Scientist: The target is an arsenate reductase-like protein from Oceanithermus: MPTVNFYCKKTCKSCQKAQRWLDERGVDYRFIDYTKQLPPREVIEAALRERGAGALRKRHRRFKELKDAGPEVWLREVEADPNLLGRPILVWPDGRWVMGFGPDWEDLFA

The starting antibody Fv, numbered sequentially along each chain, is: VH: QVQLVQSGAEVKKPGASVKVSCKAFGYTYTFYHMHWVRQAPGQGLEWVGWIAPYNGYTNYAQKFQGRVTMTRDTSISTAYMELSRLRSDDTAVYYCARGKSLSLRSLAMDYWGQGTMVTVSS VL: DIQMTQSPSSVSASVGDRVTIACRASQSVSILLNWYQQRPGKAPQLLIYAASKLQSGVPSRFSGSGSGTDFTLTINSLQPEDFATYYCQQSRSSPFTFGGGTKLEIK

Predicted complex (target, then binder):
């Protein structure tokens, strides 16, 4: 399996759960601190377009302010403050992606 | 409005190659995989492969590995499929089809080209 | 390769009928199963993705269900325009194989 890029933040509980999940299954991945290196812009744009405000962290201090702002504003704000972007994010070399850790990972990776 | 427009029908001799084009309209070309699917006359659908226009990565069905080459030109939003060493059983309609999303949760082919008939006969 | 088997290979039904079409995978594909409709002489059209999610613009009489290896496409209240061949396709792993198709003929 080609190595997947795992964009996350070490102090995030959902990221820690996702990382343990990947480790338990022997998935080859590269950890990337997404506050220092954002996912490819094309992935961010796709996630914002497809998920709308659901691509943003709902617990971010500015979420209520930004939830209706639209994808152009969201992209600019994510680039200024990566912590606004939802996490974890997996990105494969061919550009496929997954945003958010949840029970359906059993289905996606099975 | 999303539209995929393919090149015209081709007639080839066995041993030749064919290159089919698929031009995309109405969406950001690099955000979506392009699949190629063929259908022999009176038969079902057969997946040939896909290309990621984003970075040019390809994935081919093993059956076609070594005979198929998928490329793209992002400046004109166009995908190409070239099939070499043609045989009579390569006679089929060849479709391009856009991947619905690059998200693993939404992989499917949502818009299809009109098809390109490739006939291989001596 | 994951083999996709559809049954029946053909079915005849009347307008207003409920029709079910089965698709079985040789190994689990989770919910990563899509359904396409192909009318004679036309390109396929996406009906359902992720086993049960209806593509935009597809009538609500179409529905999909299943996970793992066994999947069903259901057409409620069959209409004359539903005369077509139906294909399932797994999208879990390459090659993204199709079922052999089910031809639906209207009596």
């Amino acid at each position: 399996m080609p190595t997947v890029n795992f964009y996350c933040k070490k102090t995030c509980k959902s990221c820690q759960k996702a990382q343990r999940w990947l480790d338990e299954r022997g998935v080859d991945y590269r950890f990337i601190d997404y506050t220092k290196q954002l996912p490819p812009r094309e992935v961010i744009e796709a996630a914002l377009r497809e998920r709308g405000a659901g691509a943003l962290r709902k617990r971010h201090r500015r979420f209520k302010e930004l939830k209706d702002a639209g994808p152009e504003v969201w992209l600019r704000e994510v680039e200024a403050d990566p912590n606004l972007l939802g996490r974890p994010i997996l990105v494969w070399p061919d550009g496929r992606w997954v945003m958010g850790f949840g029970p359906d990972w059993e289905d996606l990776f099975a | 409005q999303v539209q995929l427009v393919q090149s015209g029908a081709e007639v080839k001799k066995p041993g030749a190659s064919v290159k089919v084009s698929c031009k995309a309209f109405g969406y950001t070309y690099t955000f979506y995989h392009m699949h190629w699917v063929r259908q022999a006359p009176g038969q079902g659908l057969e997946w040939v492969g896909w290309i990621a226009p984003y970075n040019g990565y390809t994935n081919y069905a093993q059956k076609f590995q070594g005979r198929v080459t998928m490329t793209r030109d992002t400046s004109i939003s166009t995908a190409y499929m070239e099939l070499s060493r043609l045989r009579s059983d390569d006679t089929a309609v060849y479709y391009c089809a856009r991947g619905k999303s690059l998200s693993l949760r939404s992989l499917a082919m949502d818009y299809w080209g009109q098809g390109t008939m490739v006939t291989v006969s001596s | 390769d994951i083999q996709m088997t559809q049954s029946p290979s053909s079915v005849s039904a009347s307008v207003g009928d409920r029709v079910t079409i089965a698709c079985r995978a040789s190994q689990s594909v989770s919910i990563l199963l899509n359904w396409y409709q192909q009318r004679p002489g036309k390109a396929p059209q996406l009906l359902i993705y992720a086993a049960s999610k209806l593509q935009s613009g597809v009538p609500s009489r179409f529905s999909g269900s299943g996970s793992g290896t066994d999947f069903t496409l259901t057409i409620n209240s069959l209409q004359p325009e539903d005369f077509a061949t139906y294909y399932c396709q797994q999208s879990r792993s390459s090659p993204f194989t199709f079922g052999g198709g089910t031809k639906l003929e209207i009596k």

Colleague: All structures and outcomes here are computed predictions, untested by experiment.

Scientist: What does heavy-chain Leu104Pro do in CDR-H3?

Colleague: The predicted effect is neutral, so the starting design remains the reference. Leucine rests against target Trp92, Arg96, Val98 and Leu108, and its backbone hydrogen-bonds to that of target Trp97. Proline, which has no backbone NH, loses that bond and the Trp92 contact. Next door, heavy-chain Arg105 gives up its bonds to the backbone of target Met99 and Gly100, but leaves the like-charged target Arg51 and forms a salt bridge with target Asp107, which may compensate.

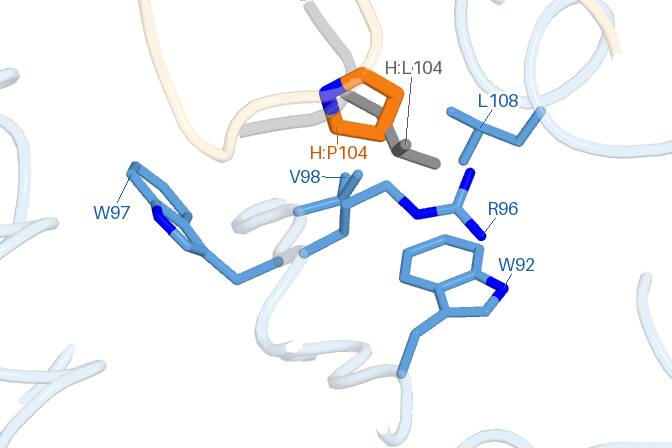
Heavy-chain Leu104Pro, with the old side chain gray, the new one orange, and target Trp92, Arg96, Trp97, Val98 and Leu108 blue. The close-ups each come from a single predicted structure, whose polar contacts are dashed; only those that persist from model to model count as bonds in the text.

Scientist: And light-chain Arg92Met, in CDR-L3?

Colleague: It underperforms in silico. The arginine only grazes target Phe109 and Ala110, and the methionine design cannot be placed reliably, so contacts do not explain the loss. Removing a positive charge near target Asp107 could contribute.

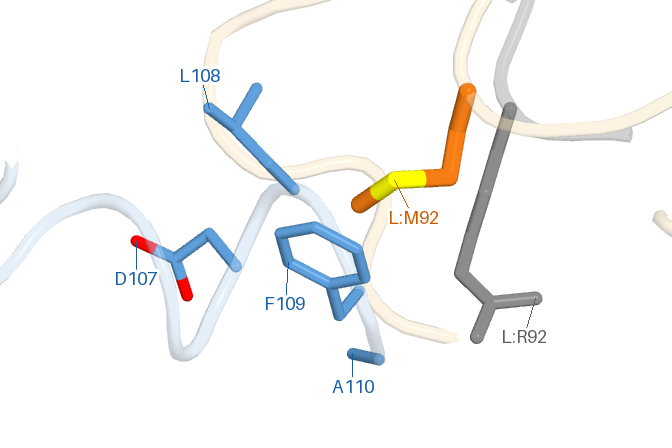
Light-chain Arg92Met beside target Asp107, Leu108, Phe109 and Ala110.

Scientist: How does heavy-chain Leu104Val compare?

Colleague: It is about level with the reference, and leucine stays. Valine reaches the same target side chains and keeps the backbone bond to target Trp97, although heavy-chain Arg105 loses its contacts with target Met99, Gly100 and Leu108. A smaller nonpolar residue seems adequate for this largely hydrophobic patch.

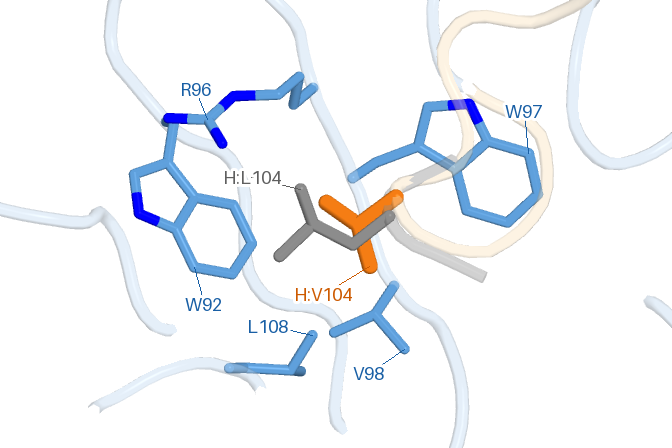
Heavy-chain Leu104Val among target Trp92, Arg96, Trp97, Val98 and Leu108.

Scientist: What about light-chain Arg92Tyr?

Colleague: That gives a large predicted loss. A flexible, charged side chain skimming the end of the target chain becomes a rigid, neutral ring, and no dependable binding geometry emerges. The ring may be hard to accommodate at this edge.

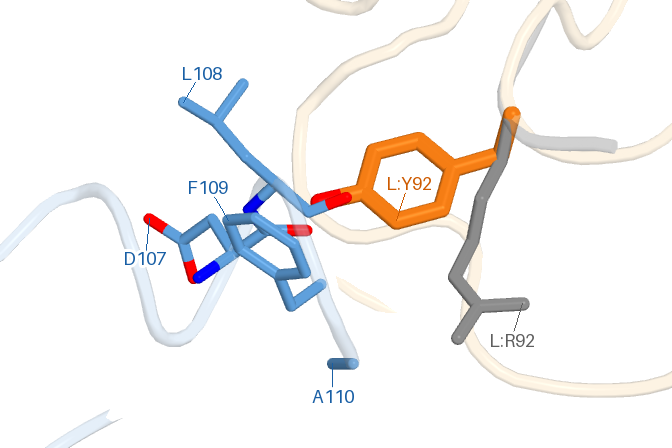
Light-chain Arg92Tyr laid onto the reference pose, with target Asp107, Leu108, Phe109 and Ala110.

Scientist: What happens with heavy-chain His33Lys, in CDR-H1?

Colleague: The predicted effect is strongly negative. Histidine hydrogen-bonds to the backbone of target Asp94 and lies against target Arg96. The lysine's contacts are uncertain, but it plausibly disrupts that bond while bringing a full positive charge close to the arginine.

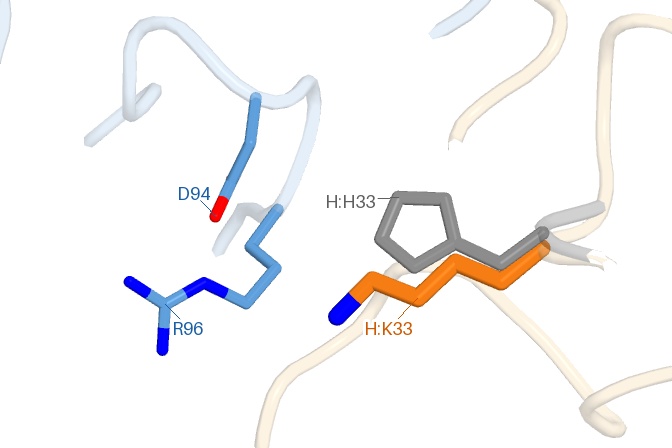
Heavy-chain His33Lys with target Asp94 and Arg96.

Scientist: And light-chain Ser30Ile, in CDR-L1?

Colleague: It is inferior by the score. Serine touches target Asp107 and hydrogen-bonds to it. The new design has no trustworthy pose, but isoleucine lacks a hydroxyl, and its hydrocarbon bulk is probably a poor neighbor for a carboxylate.

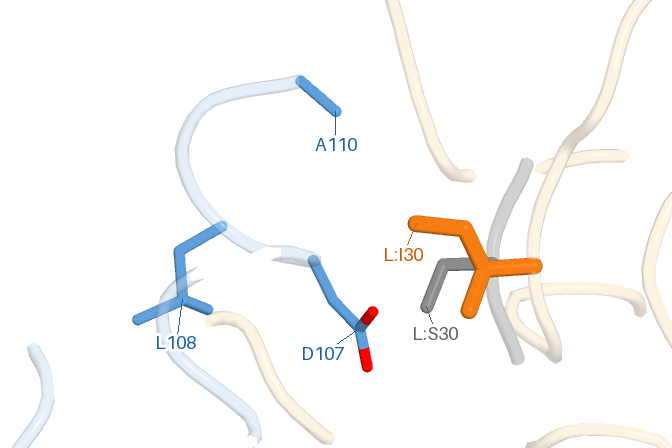
Light-chain Ser30Ile near target Asp107, Leu108 and Ala110.

Scientist: How does light-chain Arg92Trp fare?

Colleague: It underperforms badly in silico. Arginine's faint contact with target Phe109 and Ala110 gives way to an unresolved complex. Together with tyrosine, this suggests that bulky aromatics suit the position poorly, though no particular clash can be identified.

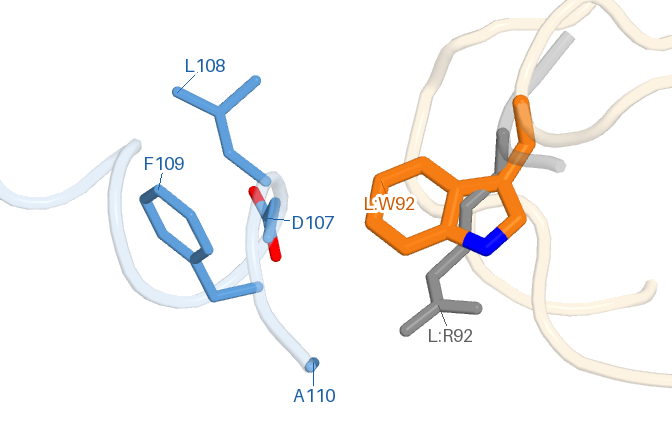
Light-chain Arg92Trp beside target Asp107, Leu108, Phe109 and Ala110.

Scientist: What does heavy-chain Tyr57Phe change in CDR-H2?

Colleague: The prediction is essentially unchanged, so the reference is still the starting design. Either ring lies against target Pro93 and Asp94. The ring apparently provides the contact, with little help from the hydroxyl.

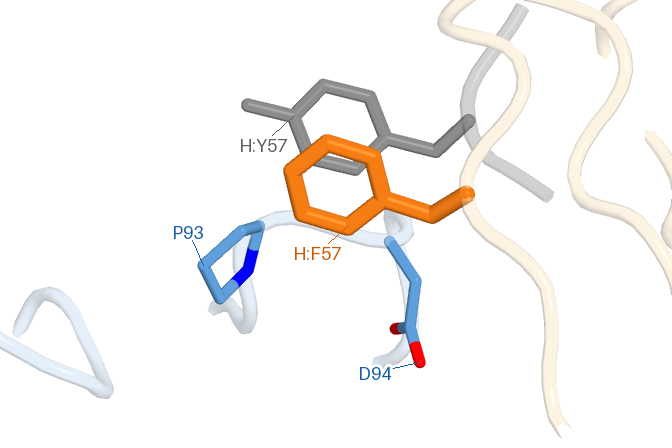
Heavy-chain Tyr57Phe with target Pro93 and Asp94.

Scientist: And heavy-chain Tyr54Ala, in the same loop?

Colleague: It brings a large predicted gain and becomes the reference. Tyrosine sits against target Gly95, whereas alanine makes no lasting contact with the target. No new interaction accounts for the gain. Perhaps the large ring hinders the antibody's approach, and trimming it lets the surrounding interface settle better.

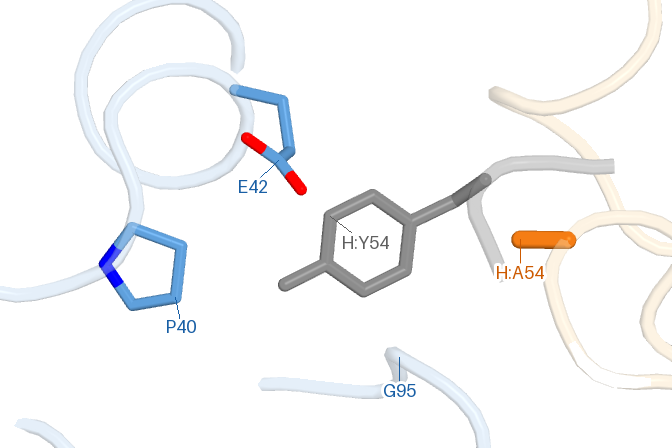
Heavy-chain Tyr54Ala with target Pro40, Glu42 and Gly95.

Scientist: With that alanine carried forward, what does heavy-chain Ser101Tyr do in CDR-H3?

Colleague: The design is far inferior by the score. Serine hydrogen-bonds to target Glu50. Tyrosine instead presses against target Ala46, Arg49 and Glu50 and makes a backbone hydrogen bond to target Trp97, while heavy-chain Ser106 takes over bonding to Glu50. The added contacts do not explain the loss, but a small polar residue may fit this charged helix better than a ring does.

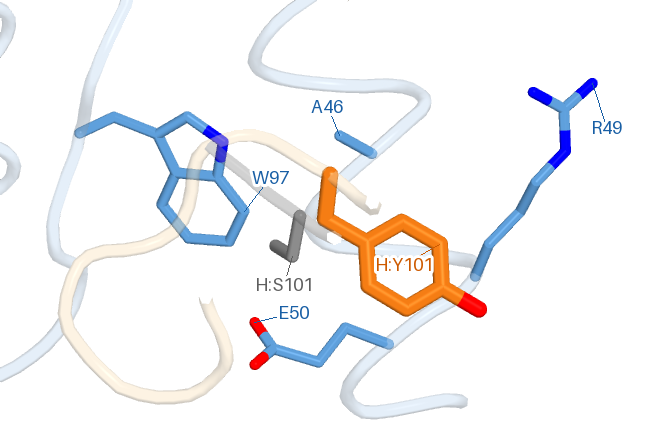
Heavy-chain Ser101Tyr with target Ala46, Arg49, Glu50 and Trp97.

Scientist: What about heavy-chain Trp50Arg, in CDR-H2?

Colleague: A large predicted loss follows. Tryptophan rests on target Asp94. Arginine forms a salt bridge with that aspartate, but also lies against the positively charged target Arg96, and heavy-chain Tyr57 loses touch with target Pro93. Repulsion and the missing aromatic surface probably outweigh the salt bridge.

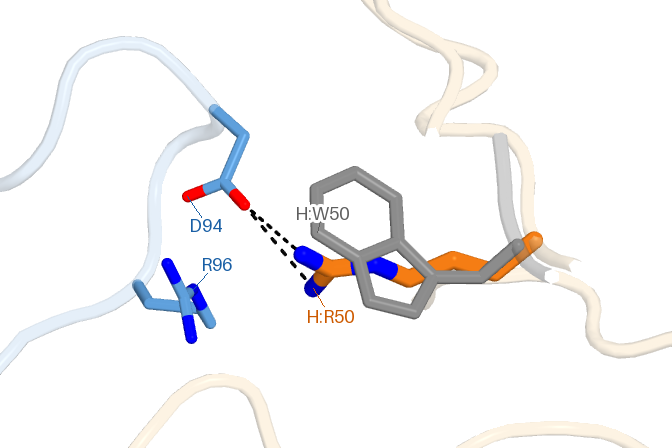
Heavy-chain Trp50Arg with target Asp94 and Arg96.

Scientist: How does heavy-chain Ser103Lys turn out?

Colleague: Its predicted effect is sharply negative. This CDR-H3 serine nestles against target Trp97, between residues that pair with the target's backbone. Where lysine would sit is unclear, but its length and charge may disturb that close pairing.

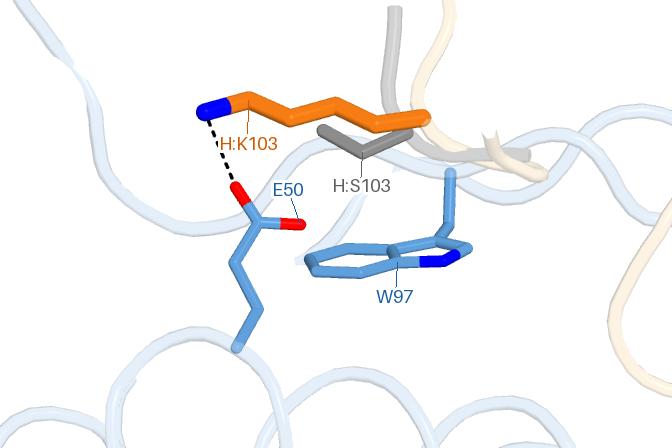
Heavy-chain Ser103Lys near target Glu50 and Trp97.

Scientist: What does light-chain Arg92Tyr do on the present reference?

Colleague: Again it underperforms heavily in silico. In this reference, arginine forms a salt bridge with target Asp107, bonds to its backbone and contacts target Ala110. Tyrosine cannot supply the charge, and its pose is uncertain. It also loses where arginine makes only slight contact, so the salt bridge is unlikely to be the whole explanation.

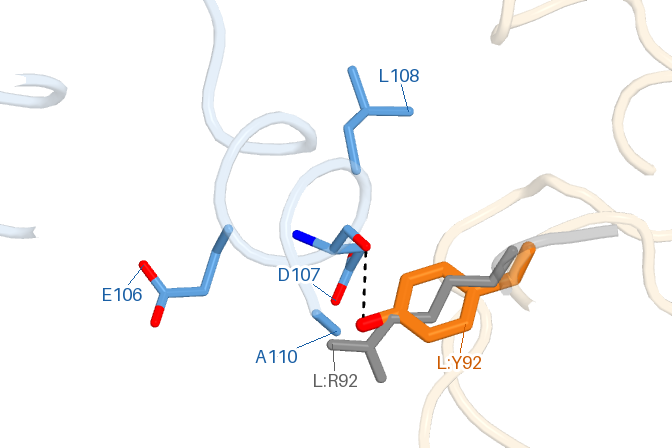
Light-chain Arg92Tyr with target Glu106, Asp107, Leu108 and Ala110.

Scientist: And heavy-chain Leu102Asn, in CDR-H3?

Colleague: It outperforms the reference by a wide margin in silico and replaces it. Asparagine keeps the backbone pairing with target Trp97 but drops leucine's contact with target Gly95. Elsewhere, heavy-chain Tyr32 gains a hydrogen bond to target Arg49, and heavy-chain Ala52 parts from target Asp94. A polar side chain may be more comfortable here, or may allow the neighboring loops to shift favorably.

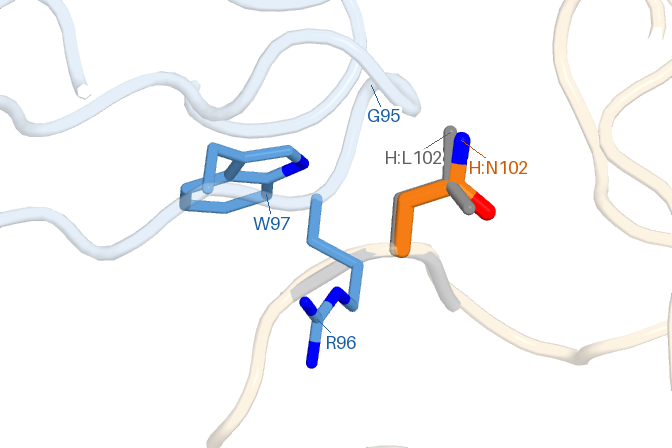
Heavy-chain Leu102Asn alongside target Gly95, Arg96 and Trp97.

Scientist: What comes of light-chain Leu32Val, in CDR-L1?

Colleague: There is no clear predicted gain or loss, and leucine is retained. Both residues only brush target Leu108. Heavy-chain Asn102 picks up contact with target Gly95, while light-chain Ser30 loses its hydrogen bond to target Asp107, suggesting that this bond is dispensable here.

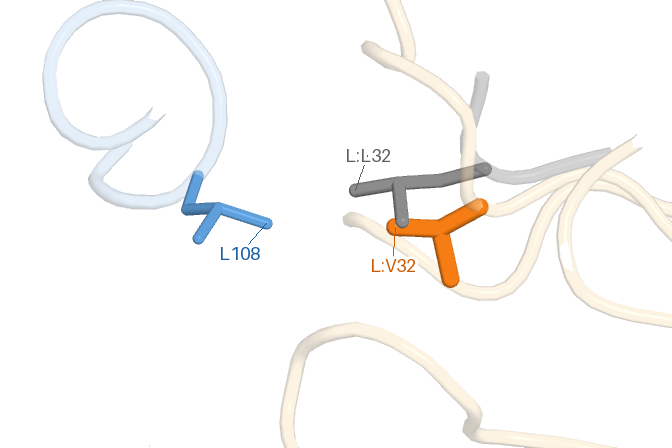
Light-chain Leu32Val beside target Leu108.

Scientist: And light-chain Arg92Thr?

Colleague: It roughly ties by the score, so the reference stands. Arginine here bonds to the backbone of target Asp107, while threonine scarcely reaches target Asp107 and Leu108. The bond from heavy-chain Tyr32 to target Arg49 also disappears. In this background, at least, a small polar residue can apparently stand in for the positive charge.

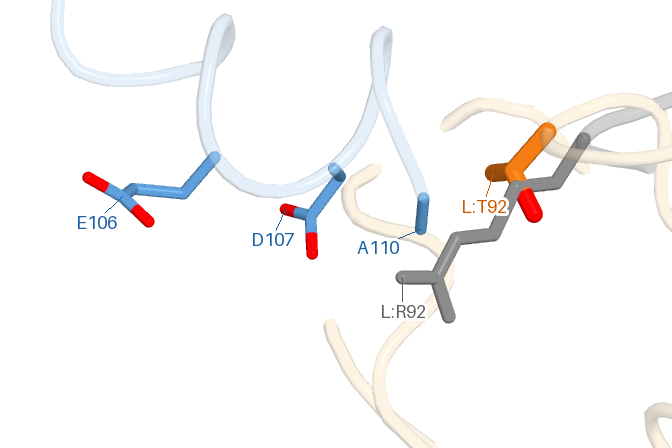
Light-chain Arg92Thr with target Glu106, Asp107 and Ala110.

Scientist: Which design comes out best overall?

Colleague: Heavy-chain Tyr54Ala + Leu102Asn is far superior to the start by the score, and its interface is confidently predicted. Its sequence is: VH: QVQLVQSGAEVKKPGASVKVSCKAFGYTYTFYHMHWVRQAPGQGLEWVGWIAPANGYTNYAQKFQGRVTMTRDTSISTAYMELSRLRSDDTAVYYCARGKSNSLRSLAMDYWGQGTMVTVSS VL: DIQMTQSPSSVSASVGDRVTIACRASQSVSILLNWYQQRPGKAPQLLIYAASKLQSGVPSRFSGSGSGTDFTLTINSLQPEDFATYYCQQSRSSPFTFGGGTKLEIK

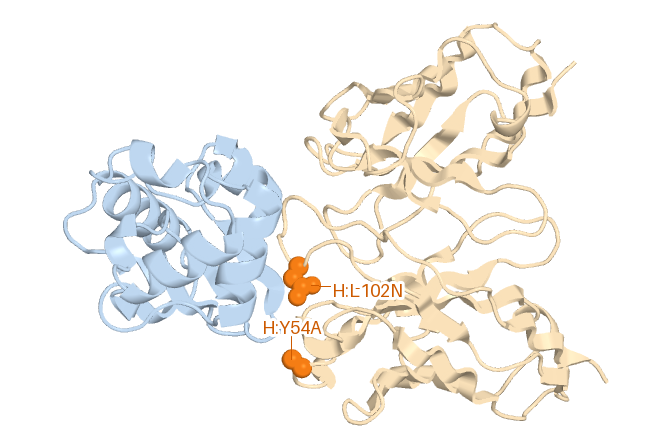
The whole complex, with the target pale blue, the binder pale orange and the side chains of heavy-chain Tyr54Ala + Leu102Asn as orange spheres.

Scientist: What does this target want from a binder?

Colleague: The predictions favor a CDR-H3 that pairs with the backbone of target Trp97 through heavy-chain positions 102 and 104. They prefer asparagine to leucine at 102 and accept nonpolar leucine, valine or proline at 104. Small side chains suit heavy-chain Ser101, facing target Glu50, and heavy-chain Ser103, while heavy-chain Arg105 supplies a salt bridge to target Asp104.

Around target Pro93 to Arg96, they favor heavy-chain His33 and Trp50, an aromatic ring at heavy-chain 57 and little bulk at heavy-chain 54, with heavy-chain Asn55 bonding to the target backbone. Near target Asp107, they favor polar residues: serine at light-chain 30 and arginine or threonine at light-chain 92.

They disfavor new positive charges at heavy-chain 33, 50 and 103, tyrosine at heavy-chain 101, and hydrophobic or aromatic bulk at light-chain 30 and 92. Extra contact alone is a poor guide, since both retained substitutions withdraw a side chain from target Gly95.